Designing a minibinder against a bacterial PadR family transcriptional regulator

How does a small helical protein grip a surface where charged and nonpolar groups lie side by side? That is the problem posed by this site on a bacterial PadR family transcriptional regulator. Its arginines and acidic residues need water or polar partners, while the alanines, leucines and proline among them offer hydrocarbon surface to bury.

The target sequence is: MSPRRMEDVPEPGPLRSGEFLVLASLQRAPLHGYGISQAVRDRTSGRVRLRPGNLYRVLDRLLERGLIELADRKPARDRDDQRRTYYRLTPQGRRTLAMEAELLADVALEVISLSPAKA

The starting binder, 82 residues long, is: DENPRIKRWLFEDMELFMDVSSKYAERFLRGEDTASIEAKLDAAEALQSEFVRIAVSPDRDMERLRELYDQAKAILEAAREE

Everything said here about structures and binding comes from computational prediction, not from measurement.

At the start, the binder's first helix supplies most of the interface. Its K7, F11, M14 and M18 lie along the target helix running through R94 to L109, and its F28 and L29 sit around target P30. From the second helix, binder E38, D42 and E45 engage R28 on a target loop. Each trial makes substitutions in the best binder so far, which we call the parent sequence.

Trial 1. We begin with I6V, and predicted binding is essentially unchanged. This first-helix position makes no lasting contact with the target as either isoleucine or valine, so removing one carbon plausibly costs the interface little. The parent sequence stays as it is.

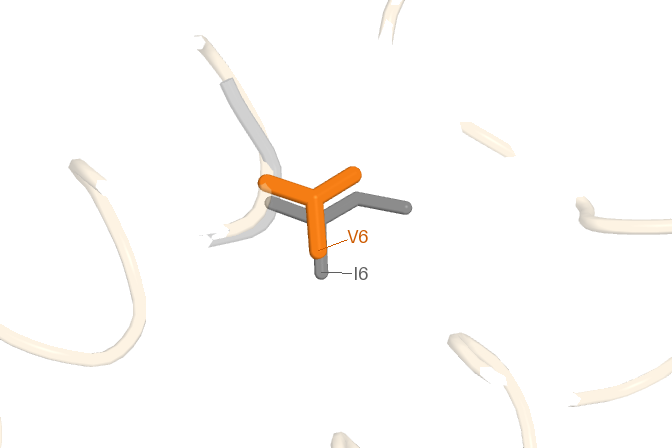
I6V, with the old side chain in gray and the new in orange; target residues, blue in the close-ups, are too distant to appear here. Here and below, any dashes link polar atoms that lie close in one sampled model; the text counts only contacts that most of the models share.

Trial 2. With L29W, the modelled interface deteriorates severely. Near the end of the first helix, the leucine nestles among target P30, A71, R73 and R88, and its backbone hydrogen-bonds to that of target K74. With tryptophan, the binder cannot be placed reliably. A reasonable inference is that the rigid indole is too large for this space, and we keep leucine.

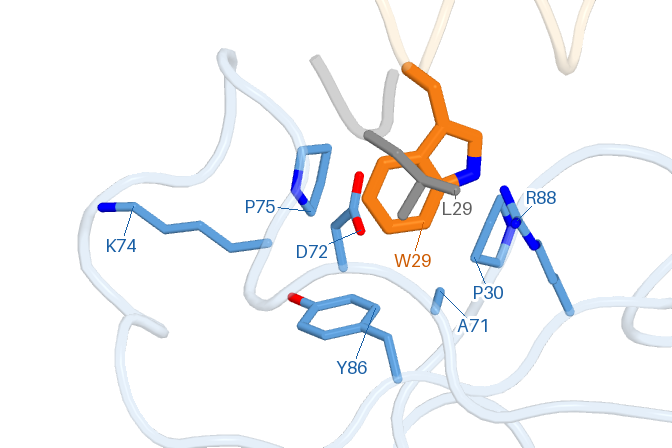
L29W among target residues including P30, A71, K74, Y86 and R88.

Trial 3. Next comes R5E+R30A, and predicted binding is improved. Both positions are in the first helix. Position 5 has no persistent target contact before or after, and position 30 only grazes target K74 either way, so the contacts do not explain the gain. Shedding positive charge might matter, but we cannot separate the substitutions. Both enter the parent sequence.

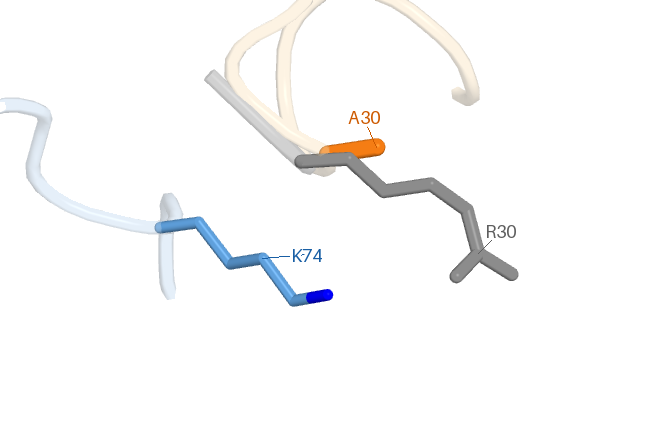
R30A beside target K74.

Trial 4. The combination W9Y+M18L+S21G is predicted to be harmful. Position 9 stays off the interface. At 18, leucine keeps methionine's contacts with target Q27 and R94 but loses L97. Binder S21 hydrogen-bonds to the backbone of target Q27 and rests against R28, whereas glycine hardly reaches either. New contacts from binder N3, Y24 and L41 do not compensate. The missing hydroxyl and glycine's poor helix propensity are plausible causes, though neither is isolated. We discard the set.

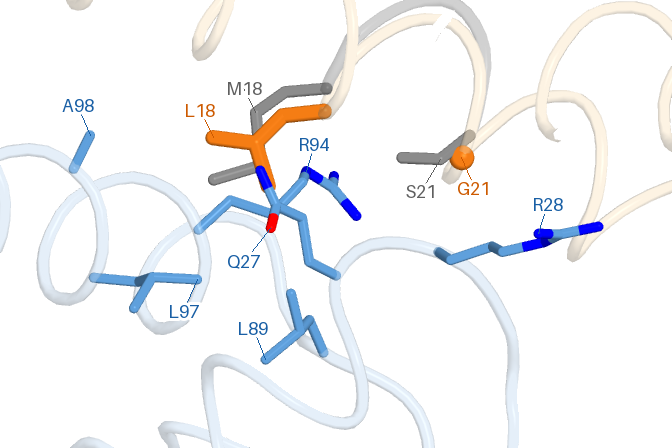
M18L+S21G with target residues including Q27, R28, R94 and L97.

Trial 5. Now M18L is made alone, and predicted binding is about the same. Leucine touches target Q27 but gives up R94 and L97, while binder M14 picks up target A101. This suggests that the previous loss involves S21G or W9Y. Methionine stays in the parent sequence.

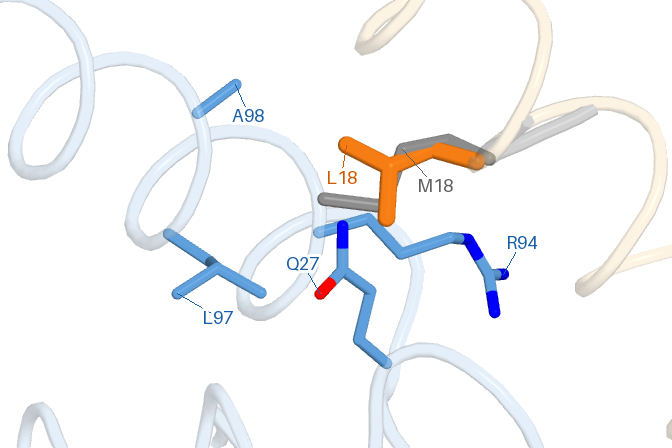
M18L near target Q27, R94, L97 and A98.

Trial 6. In the second helix, V56F is predicted to be harmless, with no clear benefit. Valine meets target I112, and the larger phenyl ring extends to A108 and L109 as well. That is a sensible nonpolar pairing, yet touching more of the target does not by itself improve the prediction. We retain valine.

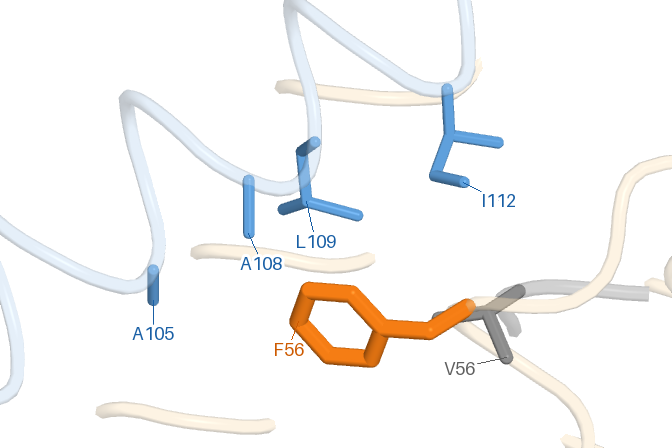
V56F alongside target A105, A108, L109 and I112.

Trial 7. After P58V, predicted binding is sharply reduced. The proline lies in a binder loop and has no regular partner on the target, yet the variant yields no trustworthy arrangement of the complex. Contacts cannot account for this. Proline restricts backbone rotation, so it may help set the turn after the second helix. It remains in place.

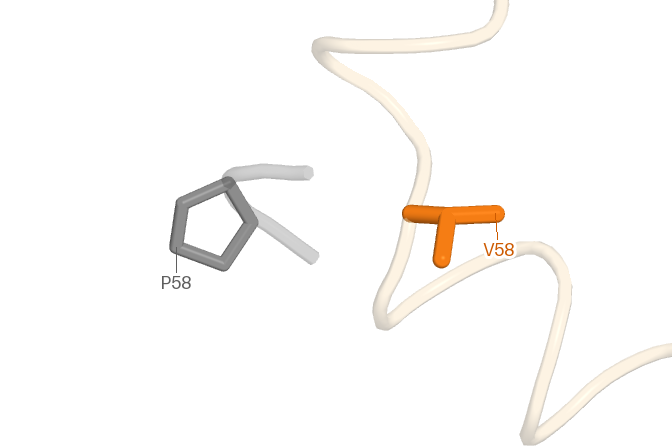
P58V overlaid on the parent sequence's pose, with no target residue near enough to draw.

Trial 8. The pair F11K+A25E is predicted to be very harmful. Binder F11 lies against target E102 and A105, and lysine loses both. At 25, glutamate keeps alanine's contact with target P30 and forms salt bridges to R88 and R94, but binder E26 loses its own bridge to R88. The new ion pairs may therefore partly replace an existing one while nonpolar packing is lost. Either substitution could be responsible, and neither is kept.

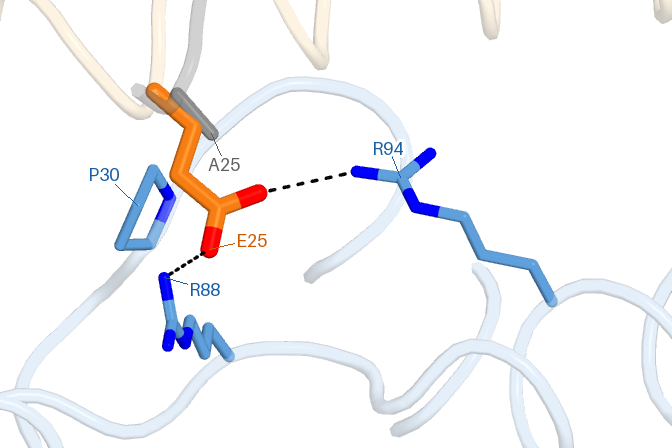
A25E with target P30, R88 and R94.

Trial 9. With E38S, the modelled interface improves. This second-helix residue already hydrogen-bonds to target R28 through its backbone. Serine preserves that bond and adds one from its side chain, and binder L41 now settles against the same arginine. Glutamate might seem the natural partner for arginine, but a short hydroxyl apparently suits the geometry better. E38S joins the parent sequence.

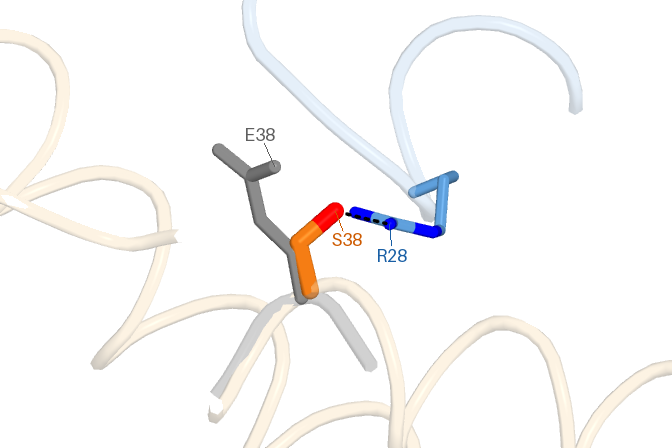
E38S next to target R28.

Trial 10. Predicted binding is greatly reduced by M14Q+L41V. At 14, methionine's packing against target A98 gives way to a glutamine hydrogen bond with target Q27. At 41, valine still touches target R28, as leucine does. The hydrogen bond may not repay the cost of taking an amide out of water, and valine is less favorable in a helix, but we cannot apportion the loss. Both are dropped.

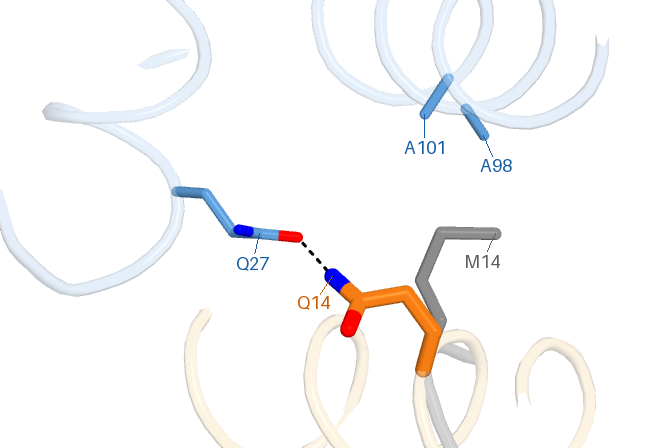
M14Q near target Q27, A98 and A101.

Trial 11. M18L returns on the updated parent sequence, and predicted binding is effectively unchanged. Here methionine contacts target Q27, L97 and A98, while leucine contacts Q27 and R94. Binder M14 gains target A101, and binder Y24 gains target P30. The packing seems to be redistributed without net benefit, so the substitution is not adopted.

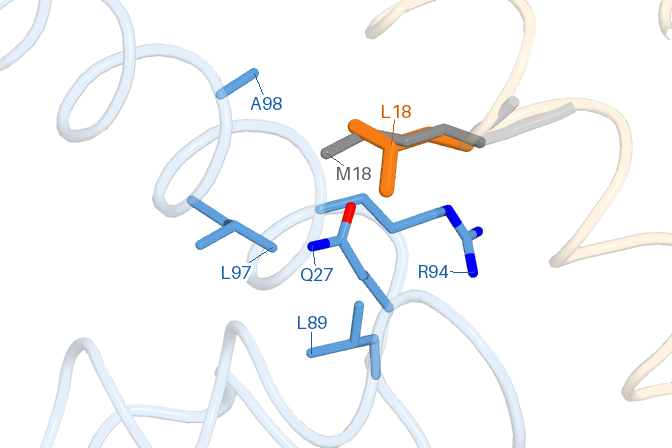
M18L amid target Q27, L89, R94, L97 and A98.

Trial 12. Together, F11M+M14L+M18L are predicted to be helpful. These residues line one face of the first helix. Position 11 keeps target E102 and trades A105 for A98, position 14 stays on A98, and position 18 keeps Q27 while trading L97 and A98 for R94. Binder K7 leaves target L109 and adds a salt bridge to E102, and binder Y24 reaches target P30. The face remains nonpolar but perhaps fits better. Since M18L alone is neutral, the gain probably needs at least one of the other two. All three are carried forward.

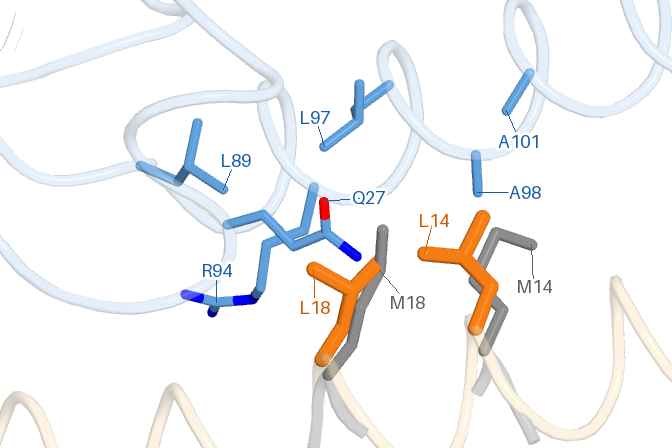
M14L+M18L facing target residues including Q27, R94, A98 and A101.

Trial 13. Under M11K+F28Q+S38E, the modelled interface deteriorates drastically. In the parent sequence, M11 covers target A98 and E102, F28 lies against target P30, R73 and Y86, and S38 hydrogen-bonds to target R28. The variant has no dependable placement, so we cannot read its contacts. Making two nonpolar positions polar while undoing E38S plausibly weakens several regions at once. We keep none of them.

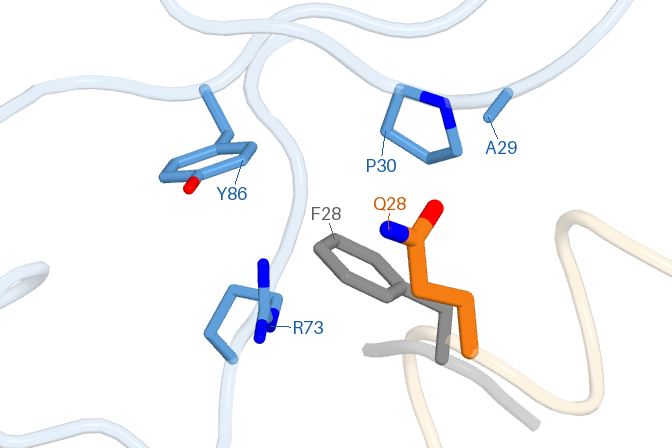
F28Q with target A29, P30, R73 and Y86.

Trial 14. For L18I+S21V+E45D, predicted binding is strongly reduced. Isoleucine at 18 keeps target R94 but loses Q27. Valine at 21 touches target Q27 and R28 but lacks the hydroxyl for serine's hydrogen bond. Position 45 goes from brushing target R28 and R43 to no sustained contact, and binder S22 loses target R94. As in trial 4, losing binder S21 accompanies a poorer prediction, although two new beta-branched residues could also strain the helix. The parent sequence stands.

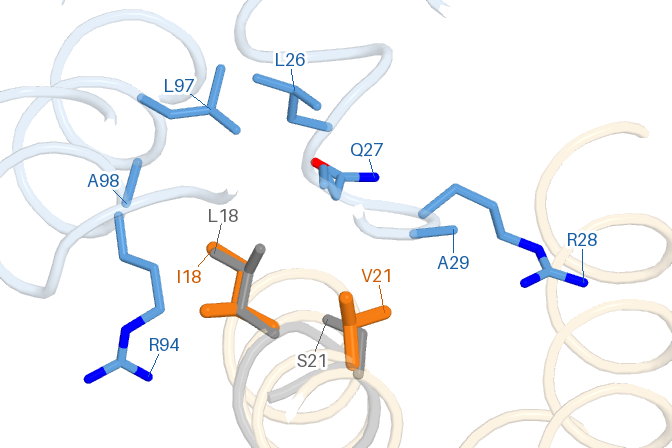
L18I+S21V beside target residues including Q27, R28 and R94.

Trial 15. E15H+T34V leaves predicted binding more or less unchanged. In the first helix, glutamate 15 has no stable target contact, and histidine only skims target A98. Binder loop position 34 stays clear of the target with either residue. Both seem peripheral, and neither substitution is retained.

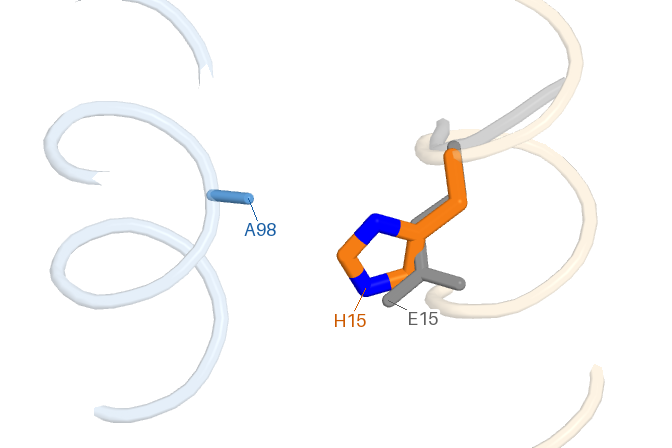
E15H near target A98.

Trial 16. The set I6V+E15H+L65I is predicted to be harmless, though no better. Binder I6 now rests on target L109, and the shorter valine loses that contact. Histidine 15 again makes only glancing contact with target A98, and position 65, in the third helix, remains outside the interface. The contact at 6 appears dispensable in this combination. We leave the parent sequence unaltered.

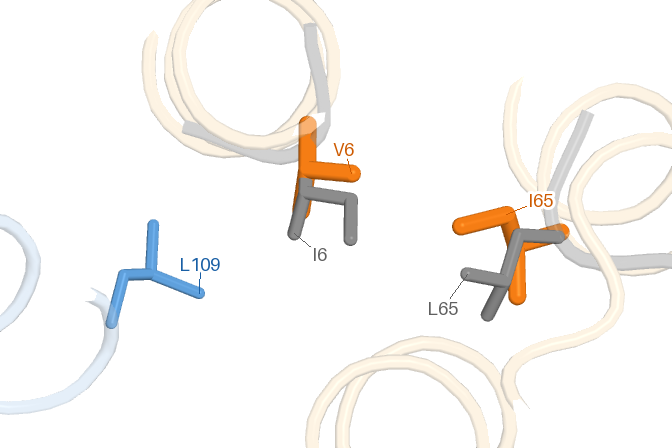
I6V+L65I, with target L109 drawn.

The best design overall is thus the one from trial 12. It carries R5E+F11M+M14L+M18L+R30A+E38S, its interface is modelled with confidence, and its predicted binding is greatly improved over the start.

Its sequence is: DENPEIKRWLMEDLELFLDVSSKYAERFLAGEDTASISAKLDAAEALQSEFVRIAVSPDRDMERLRELYDQAKAILEAAREE

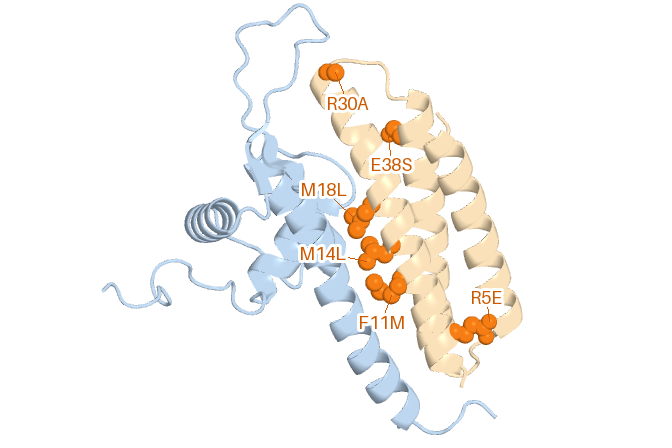
The whole final complex, with the target in pale blue, the binder in pale orange and the side chains that differ from the start as orange spheres.

So what does this target want from a binder? The predictions favor a nonpolar stripe along the first helix, with M11, L14, F17 and L18 covering target Q27, R28, R94, A98 and E102. Beside it, binder K7 supplies a positive charge for target E102 and D106. At the helix's far end, they favor an aromatic ring at 28 and a leucine-sized side chain at 29, around target P30 and R73.

Near target Q27 and R28, the predictions favor small, well-placed polar groups. Binder S21 bonds to the backbone of Q27, while R28 takes hydrogen bonds from binder S38, a salt bridge from D42 and packing from L41. Of the adopted substitutions, only E38S shows a predicted benefit on its own. The pair R5E+R30A is also favored, for reasons the contacts leave open.

The clearest things to avoid are tryptophan at binder position 29 and valine in place of the loop proline at 58. Lysine at 11, glutamine at 14 or 28, and loss of serine at 21 are suspect too, though each is seen only alongside other substitutions. Extra contacts, whether from a ring at 56 or salt bridges at 25, are no guarantee of better predicted binding.